Q: The target is a water stress and hypersensitive response domain-containing protein from Pseudomonadaceae: MLCHAPIRRISRAVVLLGLLSSLAGCSTWFSGDFQDPRVQLTDVEIIKARLLEQQFMLRFRIDNPNERSLPVRGLIYTVHLNDVELASGESSGWTTVPAHGSDYYEVPIHTNLWRHMKYIVRLLEKPDRPIAYRLEGELKTGMLLGRRVHIATNGEIIPGNFIPE

The starting binder is an antibody Fv: VH: EVKLLESGGGLVKPGGSLKLSCTASGIDLYFVFMSWVRQIPEKRLEWVASIILEIPNNYPDSVAGRFTISRDNVRNILYLQMSSLRSEDTALYYCARLLLGPYWGQGTLVTVSS VL: DIVMTQAAFSNPVTLGTSASISCRSTKSLPESDDDAFYYWYLQKPGQSPQLLIYQVSNRFSGVPNRFSSSGSGTDFTLRISRVEAEDVGVYYCAQMYEGRGTFGGGTKLEIK

Computed backbone of the complex, before any changes:
């Protein structure tokens, strides 16, 4: 077991989502003469971690290769551990990425551990086993003729690697 | 084989404090939904606290603000810190895993009396 | 607050006959058994509670098949098909919901 670690109030669910940012997974769907932006998850921050509500702030870097600025209006998202959906939803937030430029887009996602507690407890019975995570979503871009840019990132976490203290 | 053993019970005056311990073997308490449950002798069972991972849980109104559940991950020990004790807190206190195939300790008796 | 209600005593039963123990909760179970943290315990004198049934109807390892449980909504029943002398004790229903536990008051099984 780990010999020491300070107790961390902020480390709730770090095992589940802290590793989402460690894997570079980038998938975009291209359409016609519009070039889809390059989207990369760069950071995951825990905003709230209570048993019935977890809120994570996702930070994406968005590179706009197009000659027009690109409004980004929201994210439709789904989060899985292995093949079990933990959360899905839609979050809104605006930014405009300059033509041939880059900007960051931050958006919250929400989960409820109690709704999946049986599954979570069973996963944690074997903390040396990897758990595959998958975040999929569609960024809502543009105005009235909006396009949806598919994003995906995935990876693995091993719960036993993240025992505090 | 999972074994849970409570300790730290005893006689204490109203208004006093006591810290209960639950030592565990065969199970890593960090990854388990652990609870303290008390039983007034020959009577009701009452849940008083639970913990999993680093997630704090609410407490029932009967103990909120007076009891705190905690865990030492290195030593694999679950604690219940009790303060402002009252006579109605007199009970046998169990540590237990309640979700998915529960295990119970033998209990440690807390008596709150003048 | 969830309240689970049981009668304090069963009707006395003759060895070898059936017994039923009822429990009513003020909170309905979810429709999926996977999300239903509902339990039956037996406590024999001087012992810790022993798990009989978890997740509404699943028998815990080592529990005889003469124990069964059913329930939906707010009403739950434990059945013992052939009562034996070692079945004497107090039976508790329990529920875990949103991280909080609730126990019934217990039903004492008596043999004639």

Where do they meet?

A: The site spans the target's helical stretch from L113 to E125, strand and loop residues from I46 to F56, and its C-terminal tail. All structures and outcomes here are computed predictions, not assay results. Binder residues are marked VH or VL, and numbering runs sequentially along each chain.

Q: VH F31 rests against target L124, P127, P159, G160 and I163, while VL G99 grazes target L51 and W114. Is the interaction likely to be reinforced by F to L at VH position 31 plus G to Y at VL position 99?

A: No, likely badly undermined, with no reliable pose. Leucine may cover less surface, or tyrosine may crowd its neighbours, but their effects cannot be separated.

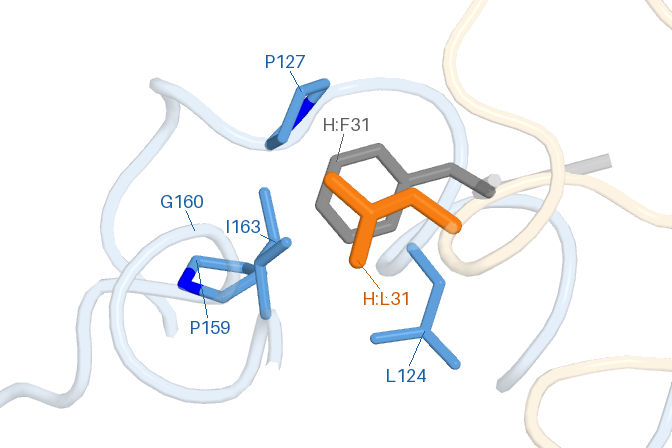
VH F to L at position 31, with the old side chain gray, the new one orange, and target L124, P127, P159, G160 and I163 blue. Each close-up shows one of several predicted models, with close polar atoms joined by dashes; the discussion ignores those that don't recur across predictions.

Q: VH L100 lies against target V121 and R122. How should L to D at position 100 rank against the working design, still the starting sequence?

A: Far below it in predicted binding, and its placement is uncertain. Aspartate probably cannot replace leucine's nonpolar packing, even with an arginine nearby.

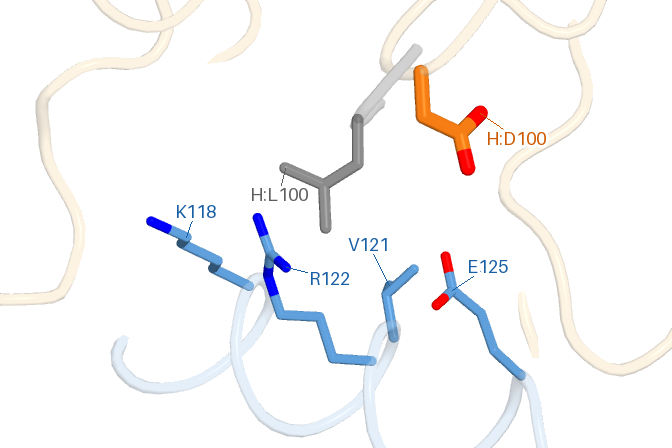
VH L to D at position 100, overlaid on the earlier pose near target V121 and R122.

Q: VH P56 just brushes target A49. Does P to E at position 56 improve, impair or maintain binding?

A: It likely impairs binding severely in this design. No dependable pose emerges, and so slight a contact does not explain the loss.

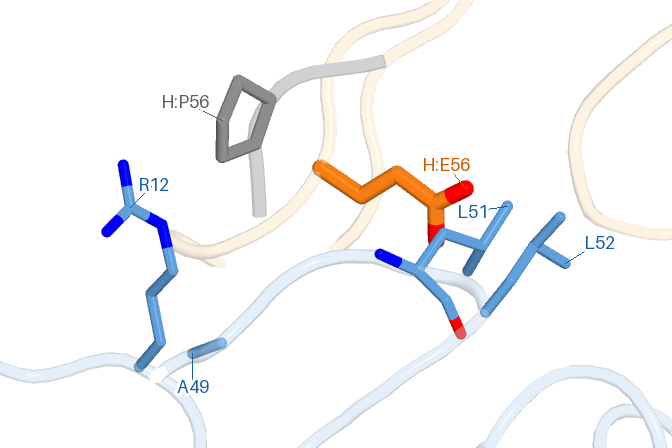
VH P to E at position 56, overlaid on the earlier pose near target A49, L51 and L52.

Q: VL D35 hardly reaches target R115. Does D to S at position 35 give better affinity?

A: Yes, better predicted affinity, and this becomes the working design. Serine sits against target W114 and R115, with a backbone hydrogen bond to W114. VL E31 and D34 gain backbone hydrogen bonds with target K118, and VH L99 reaches target V121. A small neutral residue may let this acidic loop settle closer to the helix.

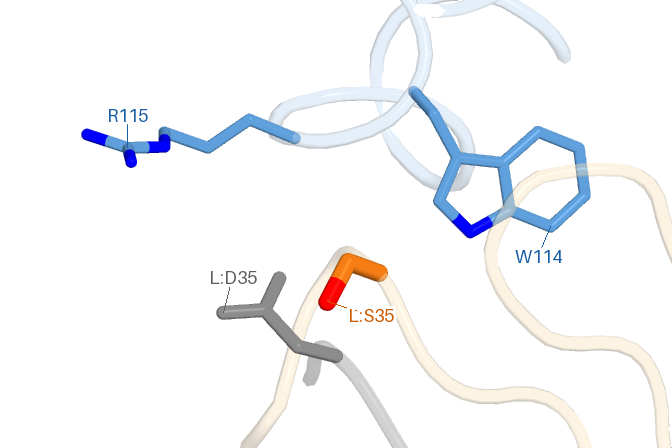
VL D to S at position 35, beside target W114 and R115.

Q: Is the interaction likely to be reinforced by L to E at VH position 100, where leucine meets target V121 and R122?

A: No, likely greatly undermined, leaving no trustworthy pose. The longer acid fails as aspartate does, again suggesting a need for nonpolar contact.

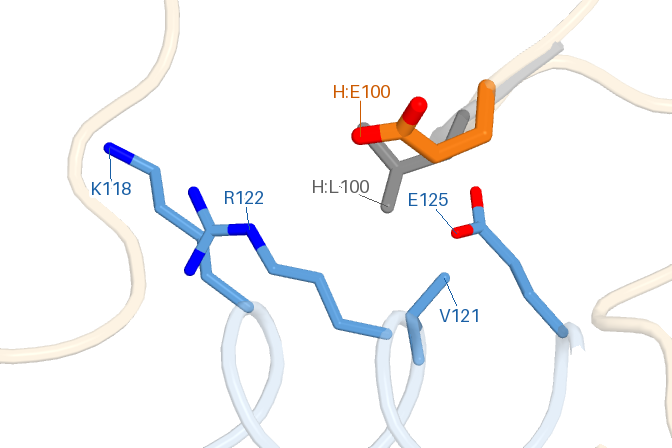
VH L to E at position 100, overlaid on the earlier pose near target V121 and R122.

Q: VH E54 contacts target P164, and VL M96 contacts target W114. How should E to D at VH position 54 with M to F at VL position 96 rank?

A: Far below the working design in the predictions, without a clear pose. The shorter acid may lose reach, or the rigid ring may fit poorly beside target W114.

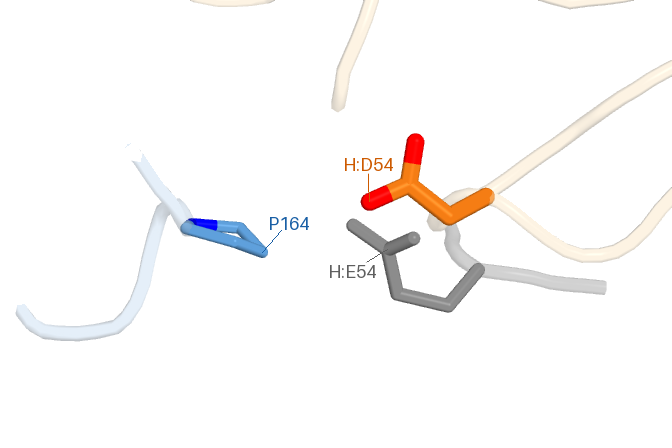
VH E to D at position 54, overlaid on the earlier pose near target P164.

Q: VH F31 covers the target patch from L124 and P127 to the tail, and VL S35 meets target W114 and R115. What is your estimate for F to L at VH position 31 with S to T at VL position 35?

A: The pair likely impairs binding sharply. Leucine keeps target L124 and P127 but loses the tail, as does VH E54. Threonine keeps the hydrogen bond to target W114 but not the packing against it, and the bonds from VL E31 and D34 to target K118 disappear. These losses seem to outweigh new contacts from VH F33 and I52 to target M117, though neither mutation can be blamed alone.

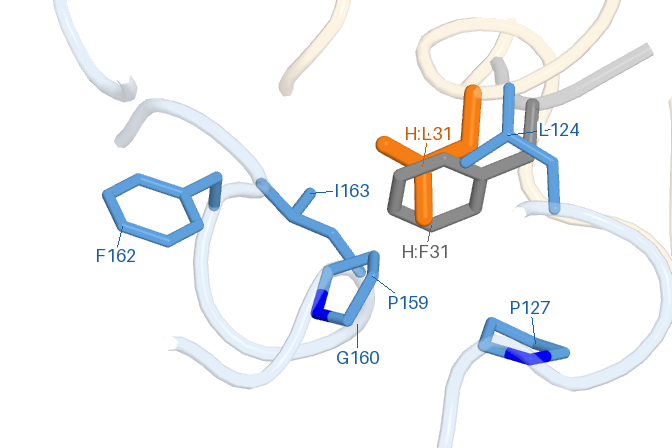
VH F to L at position 31, with target L124, P127, P159, F162 and I163.

Q: With VH F31 on that same patch and VH E54 against target P164, do F to L at position 31 and E to F at position 54 give better affinity?

A: Yes, better computed affinity, and both enter the working design. Leucine touches target L124, P127, P159 and I163, while phenylalanine nestles among target I46, A49, Q54, F56 and L113. Other contacts rearrange: VH I55 trades target R50 for L113, and VH L99 loses target M117 and V121. Filling a largely hydrophobic pocket plausibly drives the gain, but no variant isolates VH F54.

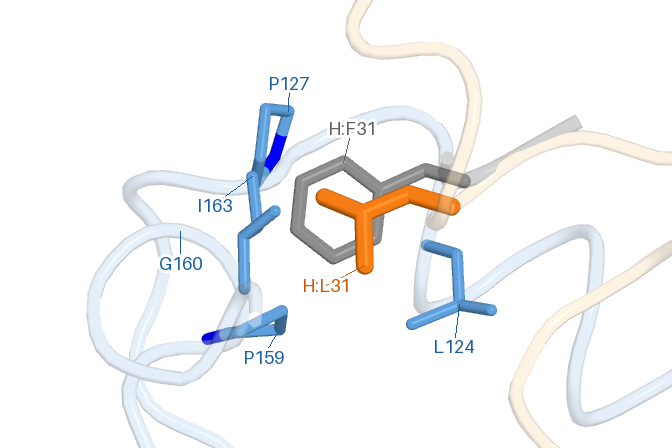
VH F to L at position 31, among target L124, P127, P159, G160 and I163.

Q: VH F54 now occupies that pocket, and VL E31 has a backbone hydrogen bond to target K118. Are F to D at VH position 54 and E to P at VL position 31 likely to reinforce the interaction?

A: No, they likely undermine it heavily, and the pose is unresolved. Burying a charge could be costly, and proline could distort the VL loop.

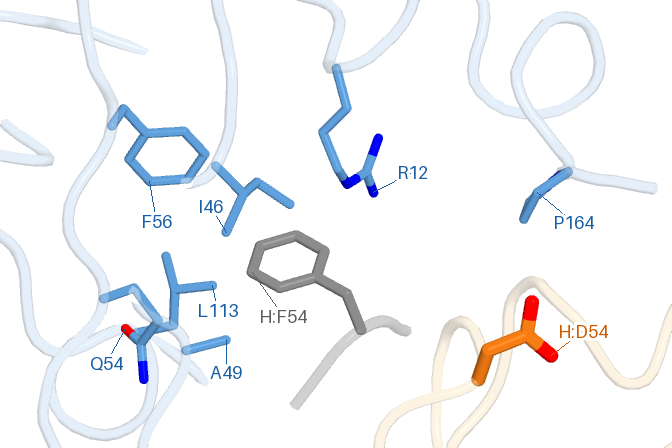
VH F to D at position 54, overlaid on the earlier pose near target I46, A49, Q54, F56 and L113.

Q: How should F to W at VH position 54, in the same pocket, rank when paired with G to I at VL position 99, where glycine skims target W114?

A: Far below the working design in expected binding, with no convincing pose. Both mutations add bulk, and either might exceed the available room.

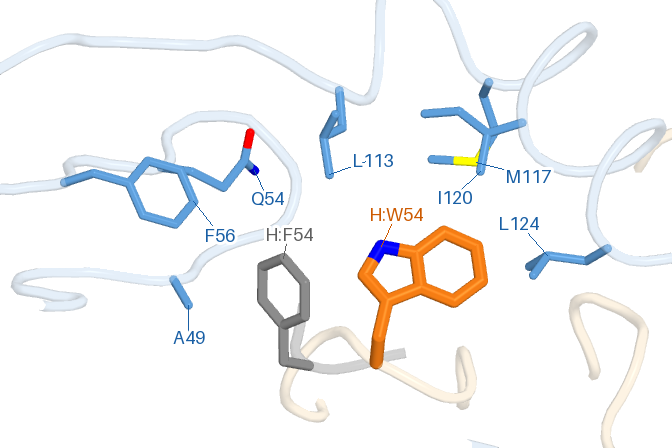
VH F to W at position 54, with target A49, Q54, F56 and L113.

Q: VL F37 leans on target M117 and K118. Does Y in place of F at position 37 improve, impair or maintain binding?

A: It likely impairs binding greatly. The added hydroxyl may be poorly accommodated against these side chains, though there is no reliable pose to show it.

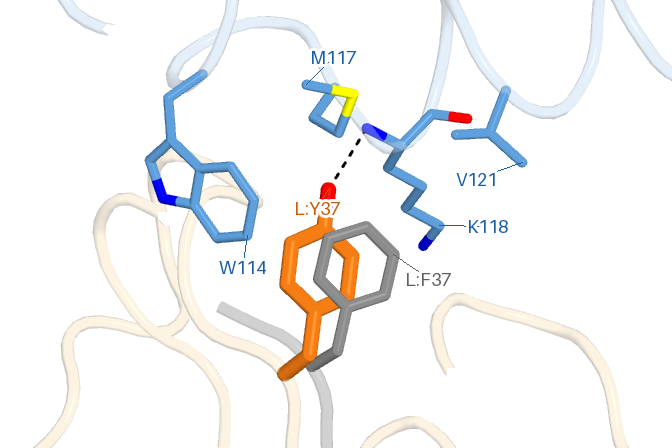
VL F to Y at position 37, with target W114, M117, K118 and V121.

Q: VH L100 touches target V121, R122 and E125, and VL F37 still touches target M117 and K118. Do L to K at VH position 100 and F to E at VL position 37 give better affinity?

A: No, much poorer predicted affinity. Lysine forms a salt bridge with target E125 and glutamate with target K118, but the pose shifts and the ring's packing is gone. Exposed charge pairs probably repay too little of the lost hydrophobic contact.

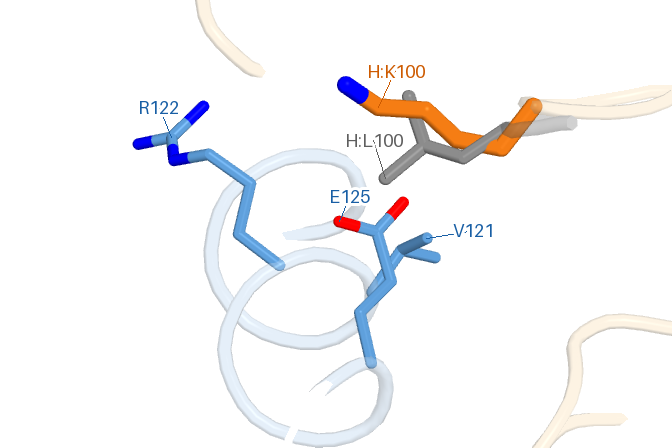
VH L to K at position 100, beside target V121, R122 and E125.

Q: VH P56 now lies against target A49 and R50. Is P to E at position 56 likely to reinforce the interaction here?

A: Yes, likely reinforced, and it joins the working design. Glutamate keeps the contact with target R50, pairs backbone to backbone with A49 and hydrogen-bonds to the L51 backbone, although VL S35 loses a backbone bond with target W114. The same mutation fares badly in the starting design, so the intervening changes, perhaps VH F54, may position the loop to use the backbone NH that proline lacks.

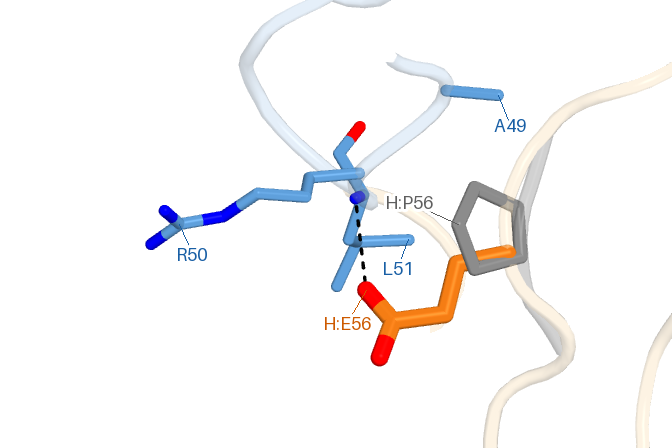
VH P to E at position 56, beside target A49, R50 and L51.

Q: VL A36 has a backbone hydrogen bond to target K118, and VL F37 rests on target M117 and K118. How should A to S at position 36 with F to Y at position 37 rank?

A: Far below the working design in modelled binding, with no settled pose. Tyrosine alone is already unfavourable, so serine's effect is unclear.

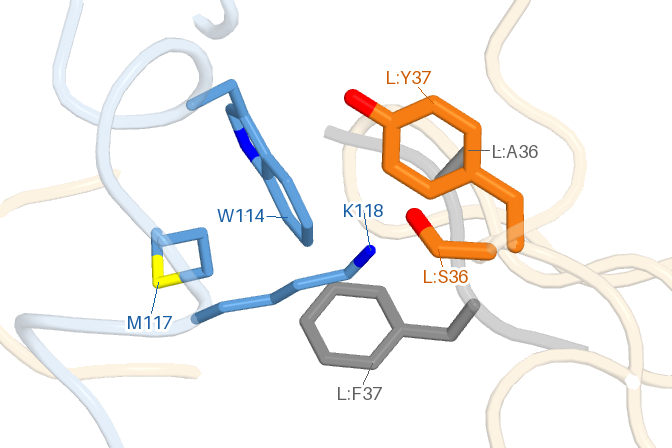
VL A to S at position 36 and F to Y at position 37, overlaid on the earlier pose near target W114, M117 and K118.

Q: VH G101 has no consistent target contact. What is your estimate for G to F at position 101?

A: It likely maintains binding, and the working design keeps glycine. The ring only grazes target E125, probably burying little. Meanwhile VH L100 loses target V121, and VH E56 trades its hydrogen bond to target L51 for packing.

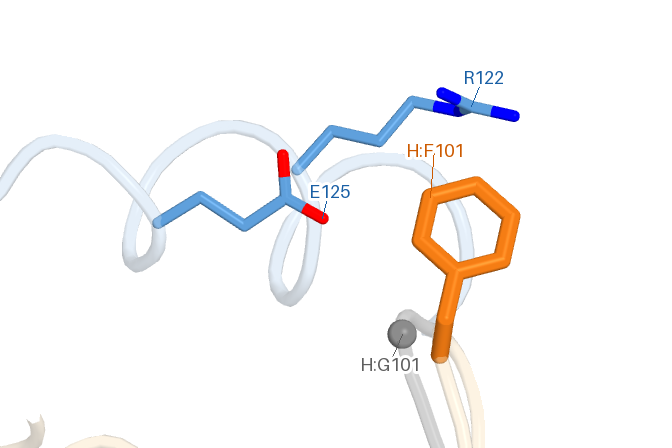
VH G to F at position 101, near target R122 and E125.

Q: Which design comes out best overall?

A: The one with VH L31, F54 and E56 and VL S35, predicted to bind far better than the start: VH: EVKLLESGGGLVKPGGSLKLSCTASGIDLYLVFMSWVRQIPEKRLEWVASIILFIENNYPDSVAGRFTISRDNVRNILYLQMSSLRSEDTALYYCARLLLGPYWGQGTLVTVSS VL: DIVMTQAAFSNPVTLGTSASISCRSTKSLPESDDSAFYYWYLQKPGQSPQLLIYQVSNRFSGVPNRFSSSGSGTDFTLRISRVEAEDVGVYYCAQMYEGRGTFGGGTKLEIK

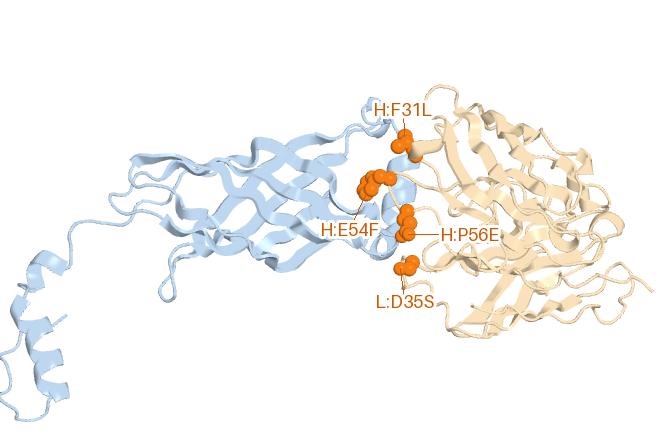
The final complex, with the target pale blue, the binder pale orange and side chains that differ from the start as orange spheres.

Q: What does this target want from a binder?

A: The predictions favor well-fitted hydrophobic side chains: phenylalanine at VH 54 in the pocket by target F56 and L113, leucine at VH 100 against target V121, and phenylalanine at VL 37 against target M117 and K118. VH Y30 and L31 cover the target's tail, though that leucine is favored only alongside VH F54. VH F33 and L99 and VL E98 surround target W114.

Around this core they favor hydrogen bonds involving the backbone, with a small serine at VL 35 in the loop that holds target K118, and glutamate at VH 56 once the other changes are present. They argue against acids at VH 100, tyrosine at VL 37, and trading nonpolar packing for salt bridges. Aspartate or tryptophan at VH 54 and bulk at VL 99 also look unfavourable, though only paired mutations support that caution.